Q: The target is a bacterial DUF971 domain-containing protein.

Target sequence: MDPKQIDTDDQGRLRISWKDGQTTHYTPRQLRLACPCAQCVEEWTGAKLLDPDTVPENILLLETELVGRYALNFKWSDFHSTGIFSFDMLRRMAGLEP

Starting nanobody, numbered sequentially: QVQLVESGGGSVQAGGSLRLSCAASGSTLSDYIVGWFRQAPGKEREGVAALSFSGSIIYYADSVKGRFTVSLDNAKNTVYLQMNSLKPEDTALYYCAAWGRIKLYEDDLSSSIYWGQGTQVTVSA

Here is the predicted structure of the unmutated complex.
Amino acid sequence: MDPKQIDTDDQGRLRISWKDGQTTHYTPRQLRLACPCAQCVEEWTGAKLLDPDTVPENILLLETELVGRYALNFKWSDFHSTGIFSFDMLRRMAGLEP
Amino acid sequence: QVQLVESGGGSVQAGGSLRLSCAASGSTLSDYIVGWFRQAPGKEREGVAALSFSGSIIYYADSVKGRFTVSLDNAKNTVYLQMNSLKPEDTALYYCAAWGRIKLYEDDLSSSIYWGQGTQVTVSA
Repeated sequence: MDPKQIDTDDQGRLRISWKDGQTTHYTPRQLRLACPCAQCVEEWTGAKLLDPDTVPENILLLETELVGRYALNFKWSDFHSTGIFSFDMLRRMAGLEP
Repeated sequence: QVQLVESGGGSVQAGGSLRLSCAASGSTLSDYIVGWFRQAPGKEREGVAALSFSGSIIYYADSVKGRFTVSLDNAKNTVYLQMNSLKPEDTALYYCAAWGRIKLYEDDLSSSIYWGQGTQVTVSA
């Protein structure tokens, strides 16, 4: 498992401490705008279906759930919860190698 | 697990004030991000205010800034919402919530949000 620890920081951001000693932070909005689900991204073309103007600047991250051993699912304050964020994706979002 | 019970709702004239309380049992609220949500009839539930683990303000809805104040009393394990200069648009069912306690252990991640039952606030013109 690539992550060593997953928690929420004092600013409400998702914090991941990785086994390689790196730490990454993700705002709820950053994650919401990157949601890869079929409601947000066209599966075959990769075209964004999510209009970023519909995502509040101050959206909150309410729940985080492990999917298998390699991904996370989130629920935000807009109650969207259909995206699966692999750990490889989360590392790429932070500019890290998988 | 944490149980949340709201109180202090009621009817008030526009321009008036109310103080909502949310008493917690089963866990210490300082272990959570805590806050208030509301739902007006025919509308989606929306965030109103939230405090971080350290008790710092991390969220207010634009519509309530300057009028509402969220606070935590650790000794009473209670979060408050002081609502001043109330408007008819503030009419809603107000919910207390606690969340953000995430812990990964081995292959098991625990994360939950806890909701109160809600307390009604009605603001007449």

A: All structures and binding effects here are computed, not measured.

Q: The first step puts phenylalanine in place of Tyr59, which rests on the target's Asn58 and Leu60, and aspartate in place of Glu106, which has no steady contact. What happens?

A: Predicted binding is essentially unchanged, so the starting design remains the incumbent, the best so far. Phe59 keeps both contacts, suggesting the hydroxyl is dispensable, and Asp106 still has no steady partner.

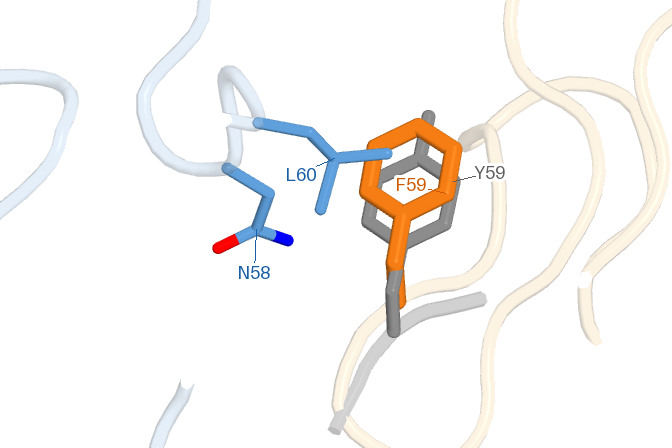
Phenylalanine in place of Tyr59 beside Asn58 and Leu60, with the old side chain gray, the new orange and the target blue. Here and below, any dashes link polar atoms that lie close in one sampled model; the discussion ignores those that don't recur across predictions.

Q: In CDR3, Gly100 hydrogen-bonds through its backbone to the target's Thr8. What about methionine in its place?

A: Predicted binding is greatly reduced, and the incumbent stays. No reliable bound arrangement emerges, possibly because a side chain crowds this close approach.

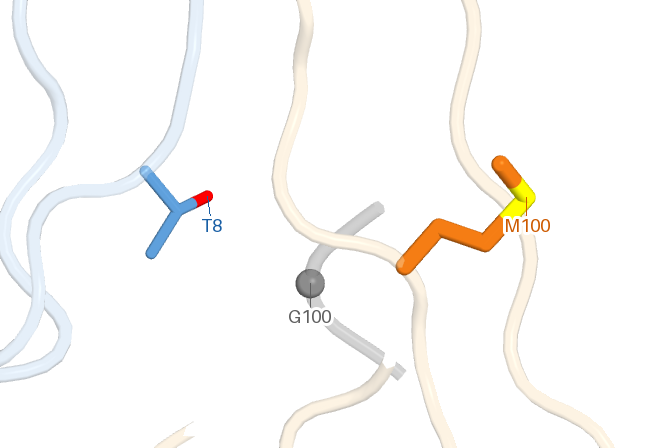
Methionine in place of Gly100, overlaid on the earlier pose near Thr8.

Q: And valine in place of Asp108, a CDR3 residue with no lasting target contact?

A: This improves predicted binding and becomes the incumbent. Val108 has no lasting contact either, so the contacts don't explain the gain.

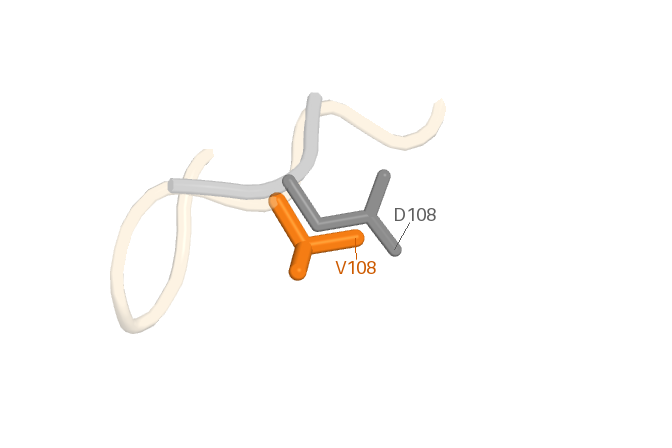
Valine in place of Asp108, with no target residue close enough to draw.

Q: Next, tyrosine replaces both Phe53 and Trp99. Phe53 lies on the target's Thr8 and Asp9, its backbone bonding to Asp10. Trp99 covers the target's Leu60 and Leu62 and hydrogen-bonds to Leu61's backbone.

A: Predicted binding is sharply reduced, and the pair is dropped. The model finds no dependable pose. Tyrosine may not reproduce tryptophan's broad surface and ring NH, but either mutation could be responsible.

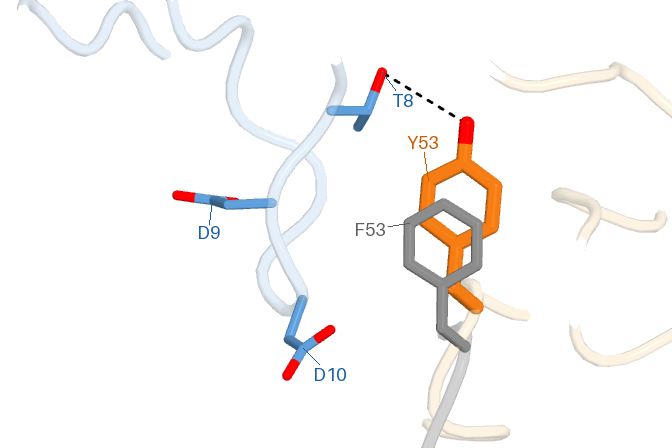
Tyrosine in place of Phe53, with Thr8, Asp9 and Asp10.

Q: Ile102 sits against the target's Ile6, Asp7 and Thr64. How does valine fare in its place?

A: It reduces predicted binding and is not kept. Val102 no longer reaches Ile6, probably because it is one carbon shorter. Elsewhere, the binder's Leu104 gains a backbone bond to Ile6, but its Ser52 and Trp115 lose contacts.

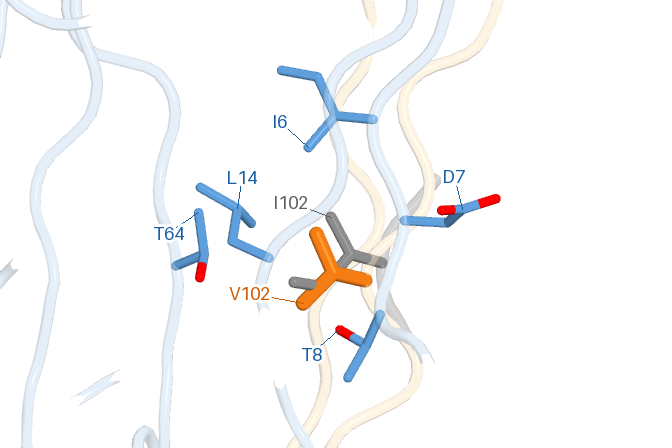
Valine in place of Ile102, near Ile6, Asp7 and Thr64.

Q: What about tryptophan in place of that same Ile102, with tyrosine in place of Gly100, the residue bonded to the target's Thr8?

A: The incumbent holds, as predicted binding is greatly reduced. No credible pose appears. Two large rings may overfill the space, though their effects can't be separated.

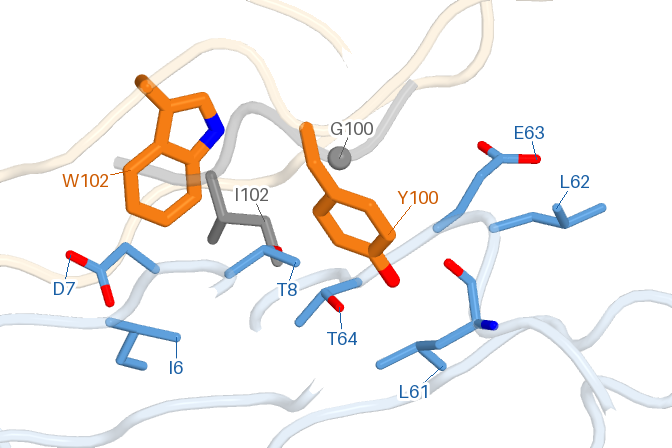
Tryptophan in place of Ile102 and tyrosine in place of Gly100, overlaid on the earlier pose near Ile6, Thr8 and Thr64.

Q: Now arginine goes in place of both Leu109, which lies along the target's Thr64, Glu65 and Leu66, and Ser110, which has no steady partner.

A: Predicted binding is improved, making this the incumbent. Arg109 rests on the target's Leu66, pairs backbones with it and hydrogen-bonds to Gly68's backbone. Arg110 forms a salt bridge with the target's Glu65. The binder's Leu104 also pairs backbones with Ile6, while its Ile102 leaves Ile6 and Thr64. Long, positive side chains plausibly suit this acidic strand, but neither mutation can be credited alone.

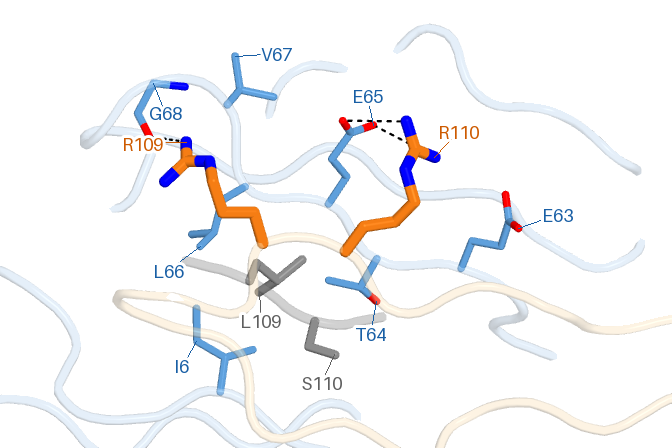
Arginine in place of Leu109 and Ser110, beside Glu65, Leu66 and Gly68.

Q: The next step puts lysine in place of Phe53, now lying over the target's Thr8, Asp9 and Asp10, and isoleucine in place of Leu104, which touches the target's Ile6 and Thr64.

A: Predicted binding is improved, and both are carried forward. Lys53 hydrogen-bonds to Thr8's backbone, lies against both aspartates and pairs backbones with Asp10. Ile104 keeps leucine's contacts and adds the target's Leu66. The binder's Ala50 now meets Leu60, and its Ser56 bonds to Gln11. Positive charge near the aspartates could help, as could the snugger hydrophobic fit.

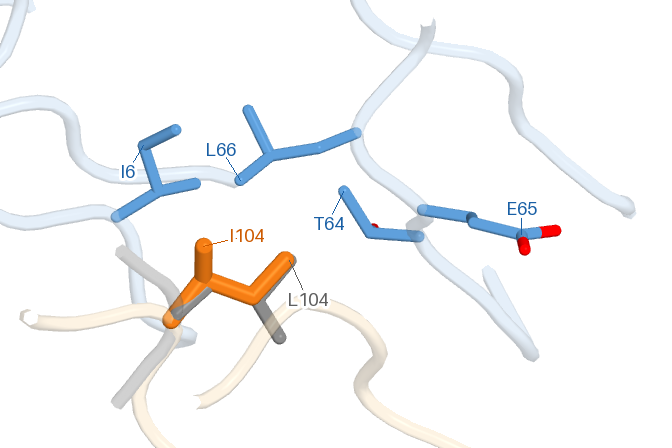
Isoleucine in place of Leu104, among Ile6, Thr64 and Leu66.

Q: Ile104 thus touches three target residues and pairs backbones with Ile6. What does tryptophan do in its place?

A: Predicted binding is reduced, so isoleucine stays. Trp104 reaches the target's Glu65 as well, but loses the backbone bond to Ile6. The bulky ring may push the two backbones apart.

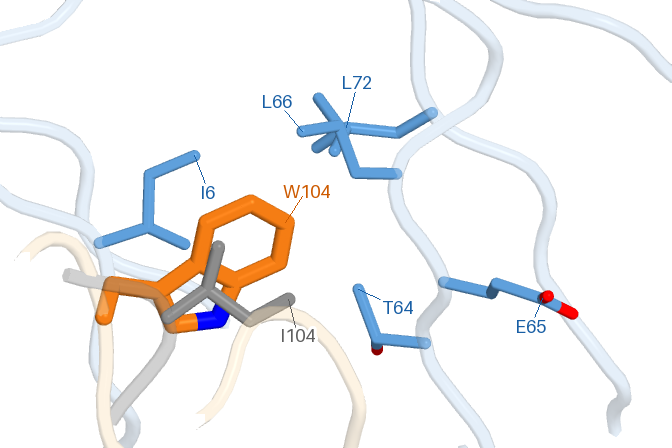
Tryptophan in place of Ile104, near Ile6, Thr64, Glu65 and Leu66.

Q: And alanine in place of Ser112, which only grazes the target's Leu62 and Glu63?

A: There is no real change in predicted binding, or in the incumbent. Ala112 grazes the same pair. The binder's Arg110 loses its salt bridge, hinting that this bridge is not essential.

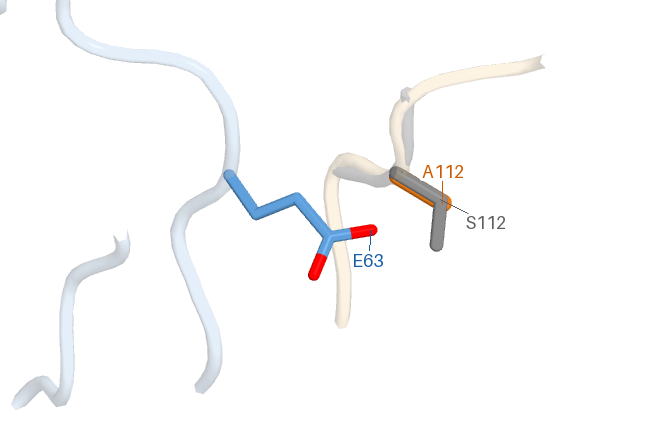
Alanine in place of Ser112, near Glu63.

Q: Gly100 now just brushes the target's Thr8. What about arginine in its place?

A: A large reduction in predicted binding follows, and glycine stays. As with methionine, no trustworthy pose is found. Charged or not, a long side chain seems to lack room.

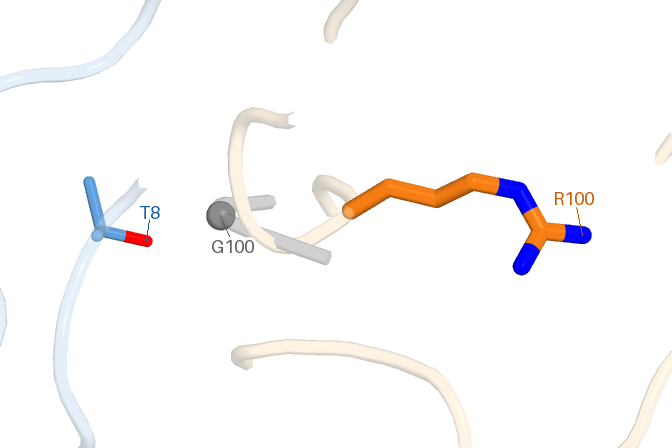
Arginine in place of Gly100, near Thr8.

Q: Next come asparagine in place of CDR1's Ile33, which skims the target from Thr8 to Gly12, and valine in place of CDR2's Ile58, which rests on the target's Leu60.

A: Predicted binding is strongly reduced, and neither is kept. Asn33 skims only Thr8, while Val58 and the binder's Ala50 both lose Leu60. Thinner hydrophobic cover may be the cause, though the blame can't be divided.

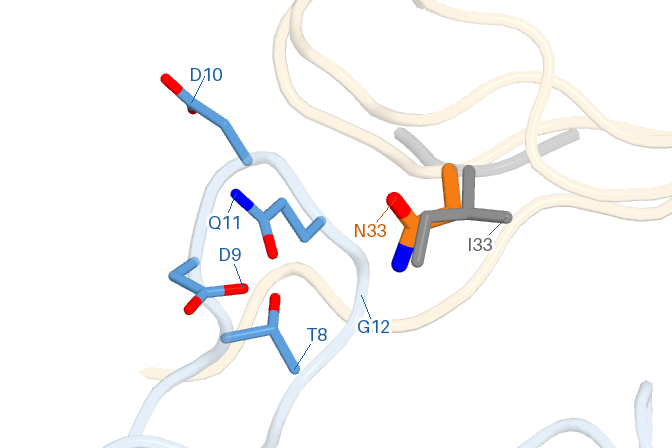
Asparagine in place of Ile33, beside the stretch from Thr8 to Gly12.

Q: Tyr105 leans on the target's Lys4 and Gln5. What happens with aspartate in its place?

A: Predicted binding is about unchanged, and the incumbent stands. Asp105 makes only glancing contact with the target's Lys4 and Leu66, so the ring's packing appears to matter little.

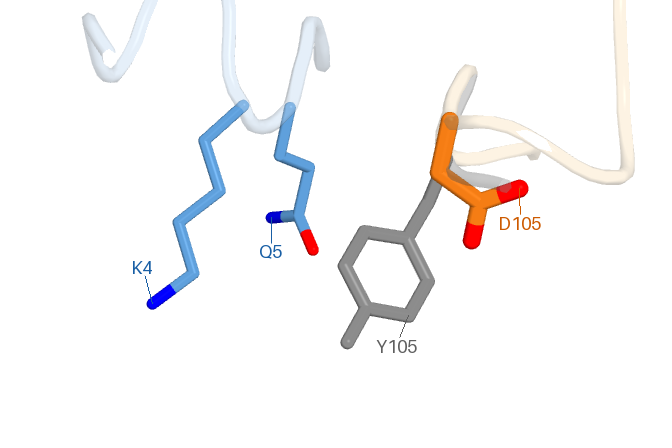
Aspartate in place of Tyr105, with Lys4 and Gln5.

Q: And aspartate in place of Ser112, on the fringe of the target's Leu62 and Glu63?

A: Here predicted binding is reduced, so serine stays. Asp112 puts a negative charge close to Glu63. Since alanine is tolerated, repulsion is a likelier cause than the missing hydroxyl.

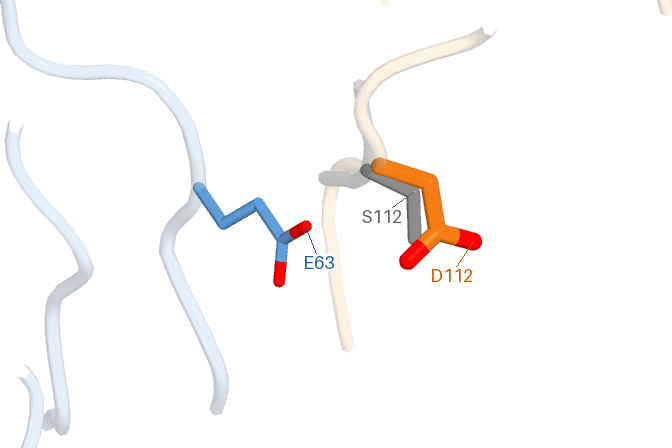
Aspartate in place of Ser112, near Glu63.

Q: Lys53 lies on the target's Asp9 and Asp10 and hydrogen-bonds to Thr8 and Asp10. What about proline in its place?

A: It greatly reduces predicted binding and is set aside. Pro53 still touches Asp10 but makes none of those bonds, and the binder's Ser52 and Ser56 lose Gln11. Proline has no backbone NH to donate and no charge, which probably undoes this grip.

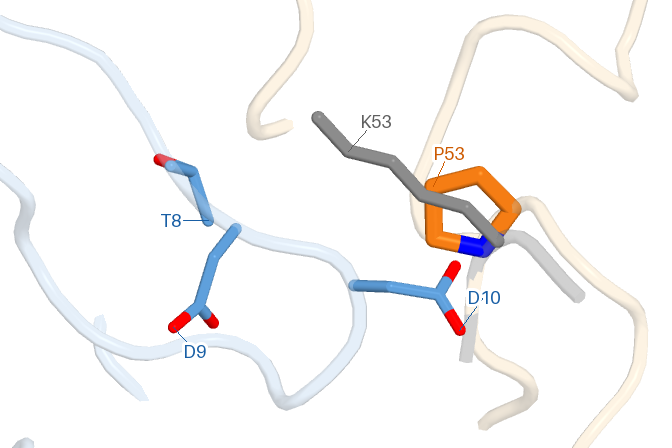
Proline in place of Lys53, with Thr8, Asp9 and Asp10.

Q: Now methionine goes in place of Arg109, which holds the target's Leu66 and Gly68, and asparagine in place of Ser112, which brushes the target's Leu62 and Glu63.

A: Predicted binding is much reduced, leaving the incumbent in place. Met109 keeps the Leu66 contacts but lacks the bond to Gly68, while Asn112 brushes the same pair as serine. That points toward the lost arginine without proving it.

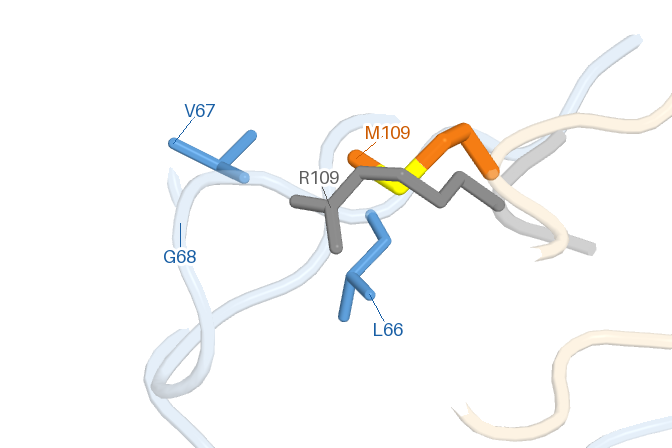
Methionine in place of Arg109, along Leu66, Val67 and Gly68.

Q: What about asparagine in place of both Ile58, on the target's Leu60, and Gly100, just touching the target's Thr8?

A: The pair reduces predicted binding heavily and is dropped. The binder's Asn58 loses Leu60, as valine did, and Asn100 stays at the edge of Thr8. Its Arg101 gains a salt bridge to Asp10, but its Ala50 and Ser52 lose packing. Lost hydrophobic contact, crowding at position 100, or both may be responsible.

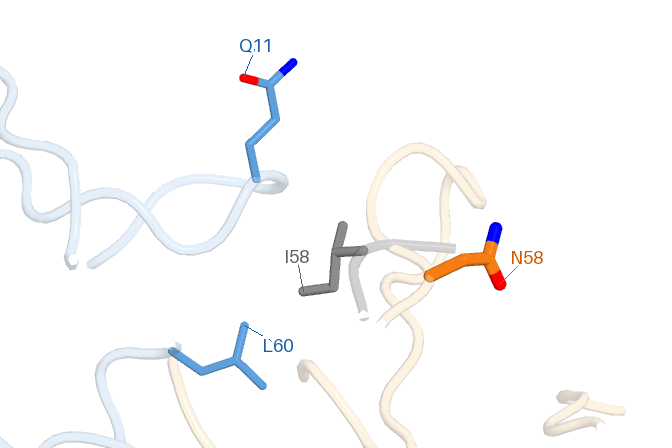
Asparagine in place of Ile58, near Gln11 and Leu60.

Q: Then histidine goes in place of Ser56, which hydrogen-bonds to the target's Gln11, and isoleucine in place of Arg109, bonded to the target's Leu66 and Gly68.

A: Predicted binding is far reduced, and the incumbent remains. His56 loses Gln11 and only grazes the target's Asp10. Ile109 touches Leu66 but makes neither of arginine's hydrogen bonds. Losses at either site could explain the result.

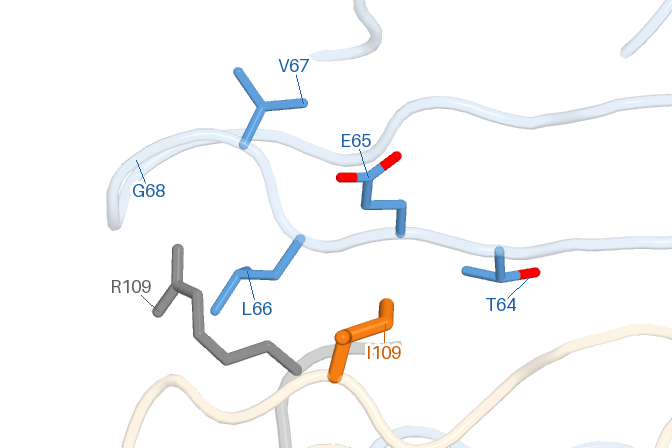
Isoleucine in place of Arg109, along Thr64 to Gly68.

Q: Which design is best overall?

A: The incumbent with Lys53, Ile104, Val108, Arg109 and Arg110. Its predicted binding is greatly improved over the start, and its interface is modelled with confidence.

Final sequence: QVQLVESGGGSVQAGGSLRLSCAASGSTLSDYIVGWFRQAPGKEREGVAALSKSGSIIYYADSVKGRFTVSLDNAKNTVYLQMNSLKPEDTALYYCAAWGRIKIYEDVRRSSIYWGQGTQVTVSA

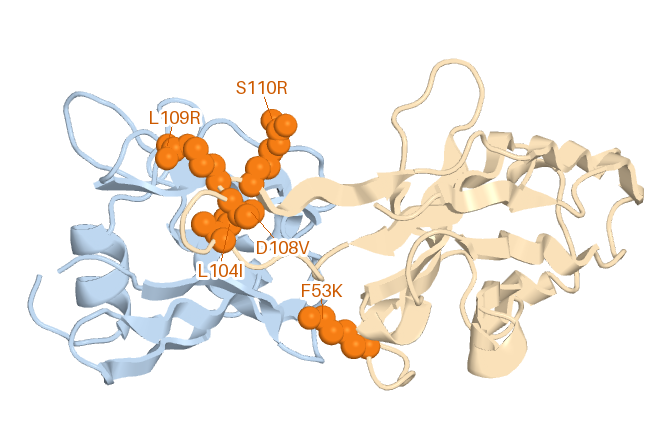
The final complex, target pale blue and binder pale orange, with side chains that differ from the start as orange spheres.

Q: What does this target want from a binder?

A: The predictions favor a grip on two stretches, the target's Lys4 to Gln11 and Asn58 to Gly68, combining backbone hydrogen bonds with well-fitted side chains.

On the binder, they favor lysine at 53 beside the target's aspartates, isoleucine at 104 between Ile6 and Leu66, and arginines at 109 and 110 along Glu65 to Gly68, although these arrive in pairs. The binder's Ile58 and Trp99 cover the target's Leu60, Trp99 also covers Leu62, and framework residues Phe37, Arg45 and Trp115 meet Phe79. Valine at 108 is favored for no evident reason, while positions 59, 105 and 106 look more forgiving.

The predictions argue against replacing Gly100, and against proline at 53, valine at 102, tryptophan at 104 and a negative charge at 112. Less certainly, they disfavor giving up Arg109 or Ile58.